A minibinder against a bacterial cob(I)yrinic acid a,c-diamide adenosyltransferase

The target was a bacterial cob(I)yrinic acid a,c-diamide adenosyltransferase, an enzyme that attaches an adenosyl group to the cobalt of vitamin B12 precursors.

Target sequence: MQKTTGKIHIYTGDGKGKTTASLGLAIRAIGNGLKVGIIYFDKGGDYYGERKILDKLTTDGLKYLAFGEARMSDGRGFRFQNNQKDLEQAQLAIRQALEWMKEAFDLLILDEINTTVATDLLELDDILNLLEQKPANLELVLTGRYCPDKVMERADLITEMKPLKHYMTTGLGARKGIEF

The site was mostly loops, bearing aromatic residues (Y47, F78, F80, Y146, F180) and charged ones (D42, R71, R145), beside a helix carrying T115, A118 and T119. The binder, 67 residues long, met it chiefly with its second and third helices.

Starting binder: MTKEELIEELKKLAKKYPRARKKVKSDLTEETKRDLKSLYIDFNYFMLEKGYSTKKAEEILEEFVKQ

Predicted complex (target, then binder):
Amino acid sequence: MQKTTGKIHIYTGDGKGKTTASLGLAIRAIGNGLKVGIIYFDKGGDYYGERKILDKLTTDGLKYLAFGEARMSDGRGFRFQNNQKDLEQAQLAIRQALEWMKEAFDLLILDEINTTVATDLLELDDILNLLEQKPANLELVLTGRYCPDKVMERADLITEMKPLKHYMTTGLGARKGIEF
Amino acid sequence: MTKEELIEELKKLAKKYPRARKKVKSDLTEETKRDLKSLYIDFNYFMLEKGYSTKKAEEILEEFVKQ
Repeated sequence: MQKTTGKIHIYTGDGKGKTTASLGLAIRAIGNGLKVGIIYFDKGGDYYGERKILDKLTTDGLKYLAFGEARMSDGRGFRFQNNQKDLEQAQLAIRQALEWMKEAFDLLILDEINTTVATDLLELDDILNLLEQKPANLELVLTGRYCPDKVMERADLITEMKPLKHYMTTGLGARKGIEF
Repeated sequence: MTKEELIEELKKLAKKYPRARKKVKSDLTEETKRDLKSLYIDFNYFMLEKGYSTKKAEEILEEFVKQ
């Protein structure tokens, strides 16, 4: 082989580790002088503690953008419905991924993109078209639950995070600093 | 499936997400939002696999969190 082809990774499954594995890969890549992009799907209205550190890494070749509206209704609690802005944000995230594929990134992480089909934010073809546009030398990582079979077929590496044992079944909810 | 049967399946899924029962804004912590979002994702997938719309899933979720 005369040139290294970038690979498609999928981190999926119901267990903990999908996003944290991709962040670990990003740290390794940045530490070796690679340029890394991270796009968060349907997480733009959410707090995630790692973003404070990612902000500090922007001078070391990392970019990240988070797309998605907060799922809050004023005085009404959590919003389950996808509204027009949710759909627009998901499409903007796809557009951003396509734009970054034209830049000099070594690694691009699309966090929670897999899940968007299960929540009807994106169509399967939106993801498949993005995979068709991947430059040969780009390492691409897709994370999230319920990854469609046709997306799985395009991957070079698939890791399923199985929850063989999990403390959340004891009634312990998500904790700041550990789950987000 | 009946509405009652769908709610029972939702209750089974909700066992993983102990805070997914809070609806009002004053009760929405970051922890609560995470549990509600996770339940939303799991139940939407379950409903789509059974051939239901996301609108139907939303109706059942809304009734569940009122309790």

All structures and binding effects described here were computed, not measured. Each variant was built on the best design so far, the incumbent, and judged against it.

The first change, S38A, replaced a serine in the binder's second helix that only grazed target R145. It was predicted to make binding no different. Alanine grazed R145 too, so the hydroxyl seemed dispensable, and the starting design stayed.

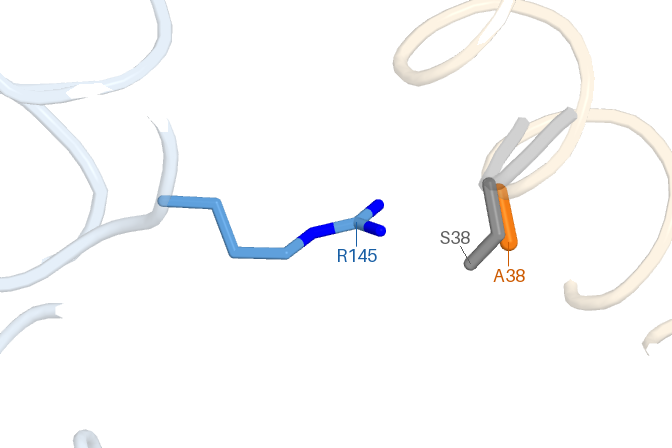
S38A beside target R145, with the old side chain gray, the new one orange and target residues blue. In every panel, a dashed line is a polar contact in that particular model; the discussion ignores those that don't recur across predictions.

E31Y, in the same helix, replaced a glutamate lying against target F180. It weakened predicted binding severely. The variant could not be placed reliably, leaving no contacts to interpret, but a bulky ring may not fit there. It was dropped.

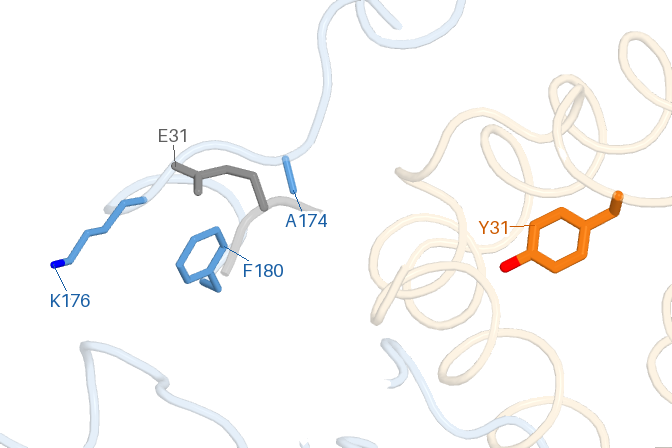
E31Y, overlaid on the earlier pose, with target A174, K176 and F180.

E31M+L36F+I41H+Y45W altered much of that helix. Binder E31 had touched target F180, L36 had touched F78, I41 had sat among T115, T119, R145 and Y146, and Y45 had rested on A118 and Y146. Compared with the incumbent, this produced far looser predicted binding. No dependable pose emerged, and no single change could be blamed.

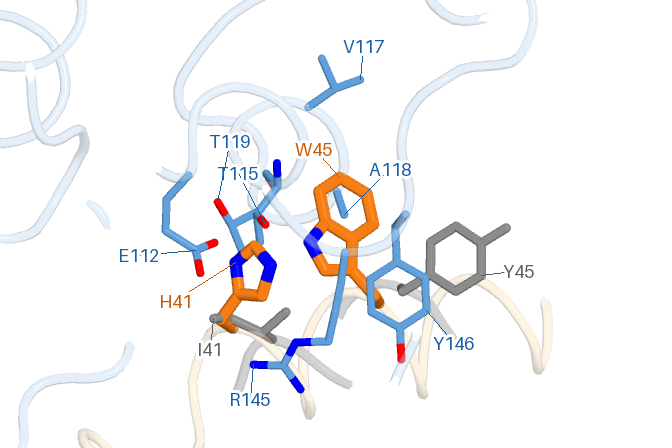
Y45W and I41H, overlaid on the earlier pose, near target T115, A118, T119 and Y146.

Next came Y45L alone, removing the binder ring that rested on target A118 and Y146. This hurt predicted binding badly, and the pose was again uncertain. Leucine is hydrophobic but shorter and not flat, so the tyrosine's shape and reach probably mattered. Tyrosine stayed.

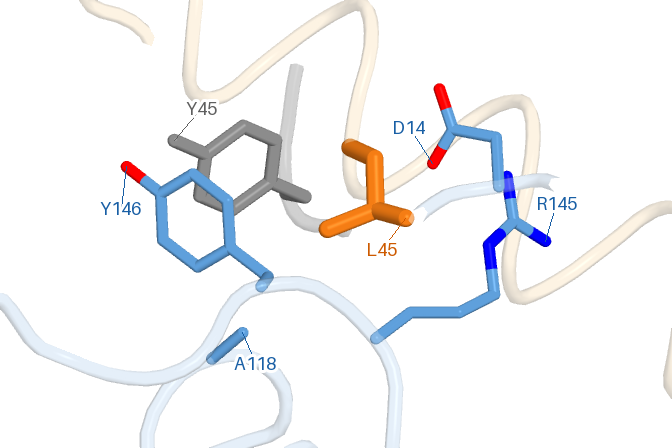
Y45L with target A118, R145 and Y146.

E30N replaced a second-helix glutamate lying against target Y47 and F180. In the model it made binding much weaker, with no trustworthy placement. Asparagine may be too short to reach those rings, and it is a poorer helix former. The change was discarded.

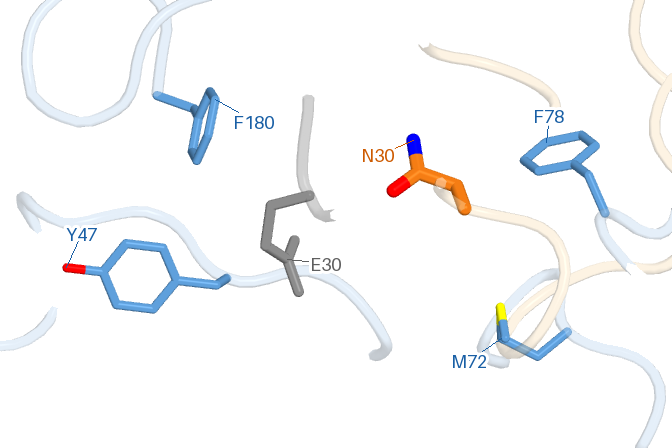
E30N, overlaid on the earlier pose, near target Y47 and F180.

K15R exchanged a first-helix lysine that just brushed target M168. It had essentially no effect on computed binding. Arginine found no lasting partner, as might be expected at the fringe of the site, and was not kept.

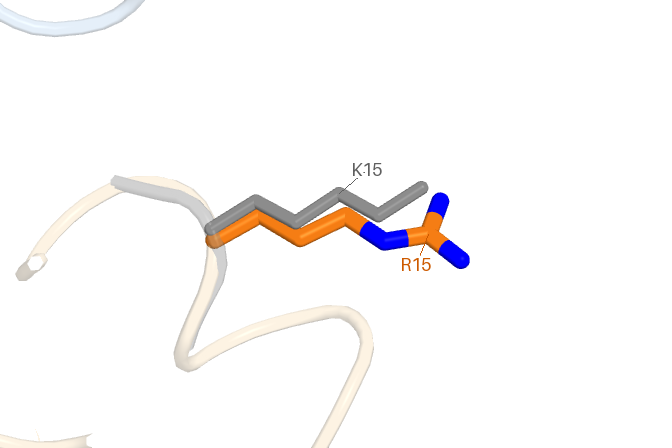
K15R, with no target residue close enough to draw.

E58N, in the third helix, replaced a glutamate lying against target F80 and Q81. Relative to the incumbent, it produced tighter predicted binding. Asparagine kept those contacts and added a hydrogen bond to the F80 backbone, while binder K55 gained a backbone hydrogen bond to target Q81. An amide can donate a hydrogen bond where a carboxylate cannot, which plausibly suited this loop's exposed backbone. This became the incumbent.

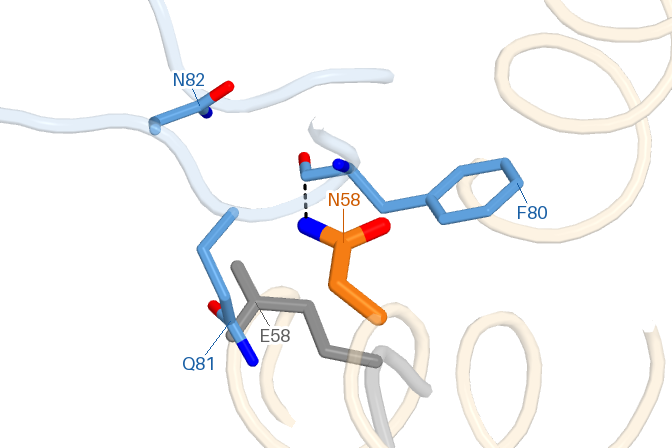
E58N with target F80, Q81 and N82.

In R19Y+E31L+Y45I+E59M, the binder gave up R19, a loop residue hydrogen-bonded to the backbone of target A174; E31, against A174 and F180; Y45, against A118 and Y146; and E59, which skimmed Q81. The set hurt modelled binding greatly and gave no reliable pose. Positions 31 and 45 had each proved sensitive alone, though their shares here could not be separated.

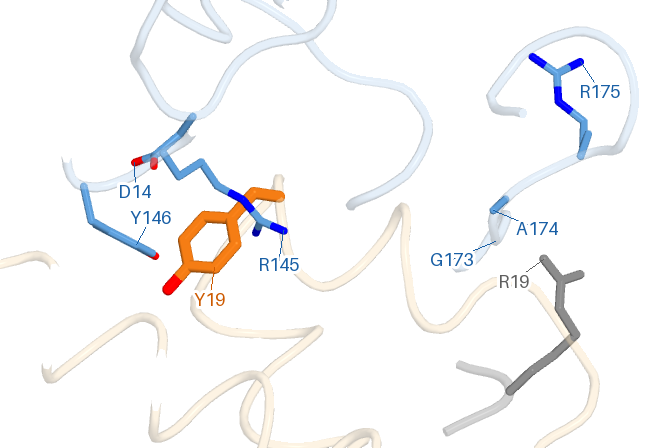
R19Y, overlaid on the earlier pose, near target G173, A174 and R175.

K15M+K37F+I41F+K55V came next. Binder K15 had no lasting contact, whereas K37 formed salt bridges with target D42 and D46, hydrogen-bonded to the D42 backbone and lay against F78. Binder I41 touched T115, R145 and Y146, and K55 made its backbone bond to Q81. The changes made predicted binding far weaker.

Binder M15 remained free and V55 kept the backbone bond. F37 lay against target D46, R71 and F78 without the lysine's polar bonds, and F41 contacted E112, T115 and T119 but not R145 or Y146. Losing the charge opposite the aspartates was a likely cost, though it was not isolated. The incumbent stood.

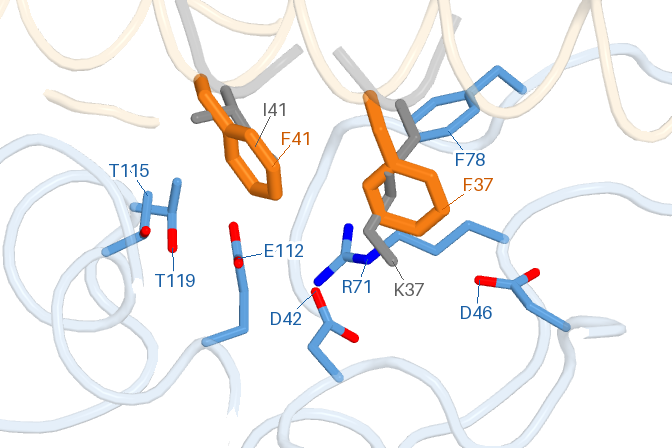
K37F and I41F among target D42, D46, R71, F78, E112, T115 and T119.

K23N changed a binder loop residue with no persistent target contact. It had no appreciable effect on predicted binding. Asparagine also stayed clear of the target, and although binder S38 gained a hydrogen bond to target R145, the change was not retained.

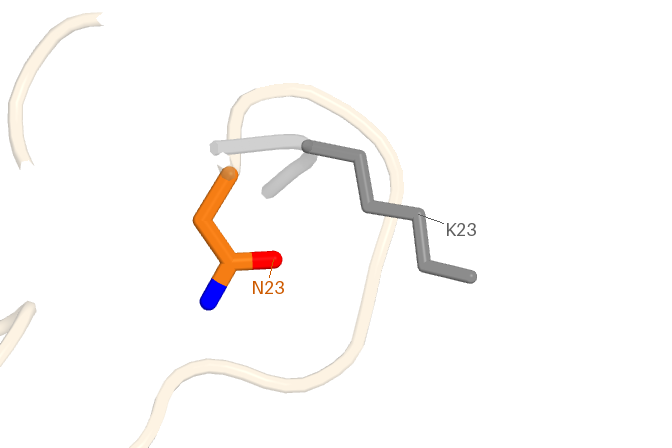
K23N, with no target residue within drawing range.

K16R+R19S+R34A+E62K touched all the binder's helices and a loop. Binder K16 had brushed target M168, R19 had bonded to the A174 backbone, and E62 had lain against F80. Binder R34 had bonded to the Y47 backbone while contacting Y48, A174 and F180. Against the incumbent, the result was much looser computed binding.

Binder R16 gained a bond to the target D14 backbone and closer contact with M168, but S19, A34 and K62 made only glancing contacts. Shortening both arginines probably gave up more than was gained, though no change was tested alone. The set was dropped.

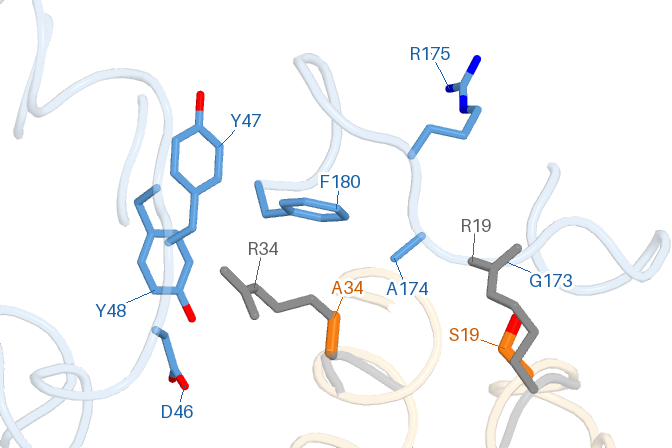
R34A and R19S near target Y47, Y48, G173, A174 and F180.

R19M+I41L+D42E+E59I included the binder's own D42, which formed a salt bridge with target R145 and a hydrogen bond with Y146. Binder I41 touched T115, R145 and Y146, R19 bonded to the A174 backbone, and E59 skimmed Q81. The combination hurt predicted binding heavily.

Binder L41 retained only T115, and E42 kept the salt bridge but lost Y146. M19 lost the backbone bond, I59 still skimmed Q81, and binder Y17 lost its hydrogen bond to target R145. This suggested that the patch around R145 and Y146 needed exact geometry, although the loss at 19 could also have contributed. None was kept.

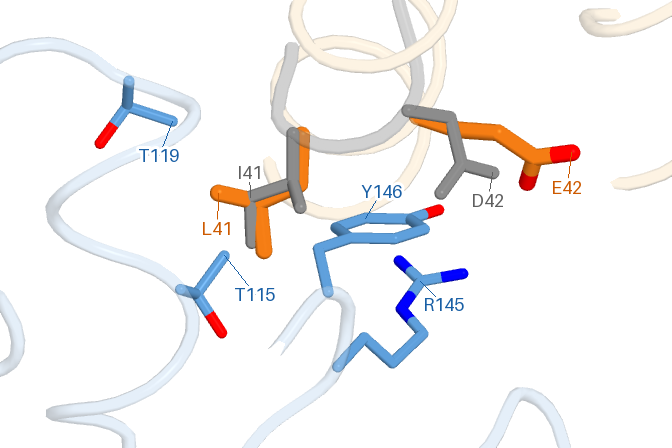
I41L and D42E with target T115, T119, R145 and Y146.

K33Q replaced a second-helix lysine lying against target M72. It was predicted to make binding about the same. Glutamine kept M72 and added a hydrogen bond to target D46, so the charge seemed unnecessary, and the incumbent was unchanged.

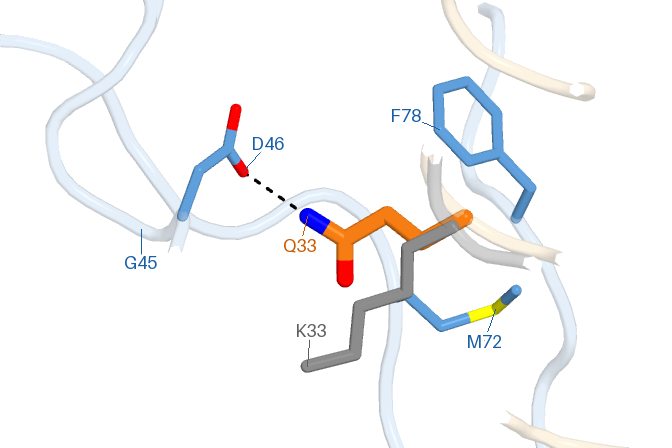
K33Q with target D46, M72 and F78.

E30F+K33Q+Y40M+T54A followed. Binder E30 had touched target Y47 and F180, K33 had touched M72, and T54, in the third helix, had touched T119 and D120. Binder Y40 had hydrogen-bonded to R71 and N82 and lain against R71, F80 and T119. Together the changes improved predicted binding and became the incumbent.

Binder F30 added target Y48 to its contacts, and Q33 added F78. M40 kept R71 and F80 without the hydrogen bonds, A54 kept only D120, and binder I41 regained an earlier contact with T119. Flexible methionine and small alanine may have let the helices settle better, but the contacts did not identify a cause.

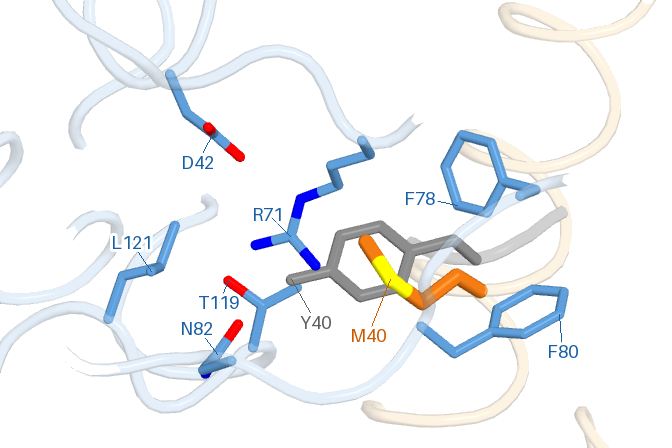
Y40M near target R71, F78, F80, N82 and T119.

F30E restored glutamate where the binder's phenylalanine lay against target Y47, Y48 and F180. Compared with the incumbent, it produced roughly equivalent predicted binding, and F30 stayed. Glutamate kept only F180, but binder R34 recovered its bond to the Y47 backbone and K37 its salt bridge with D46, perhaps compensating. With K33Q also neutral alone, the preceding gain probably came from Y40M, T54A or both.

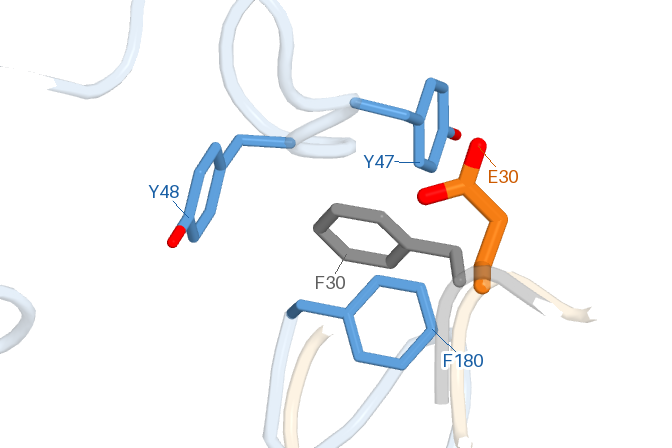
F30E with target Y47, Y48 and F180.

The best design carried E30F+K33Q+Y40M+T54A+E58N. It was predicted to bind far better than the start, with a confidently modelled interface.

Final binder: MTKEELIEELKKLAKKYPRARKKVKSDLTFETQRDLKSLMIDFNYFMLEKGYSAKKANEILEEFVKQ

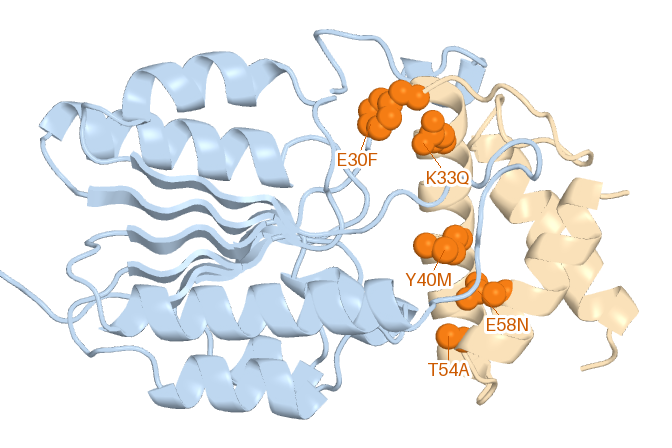
The final complex, with the target pale blue, the binder pale orange and side chains differing from the start as orange spheres.

For this target, the predictions favored a second helix with tyrosine at 45 against A118 and Y146, glutamate at 31 against F180, and glutamate or phenylalanine at 30, long enough to reach that same ring. In the third helix, they favored asparagine at 58 to bond with the F80 backbone, with binder L61, E62 and V65 covering its ring. Methionine at 40 and alanine at 54 were favored as a set, while binder positions 15, 23, 33 and 38 tolerated the single changes tried.

On evidence from combined changes only, they also favored lysine at 37 facing target D42, isoleucine at 41 between the threonines and Y146, aspartate at 42 facing R145 and Y146, and arginines at 19 and 34 along the loop from G173 to F180. They argued against tyrosine at 31, asparagine at 30 and leucine at 45, and, less directly, against trading the binder's salt bridges and backbone hydrogen bonds for hydrophobic bulk.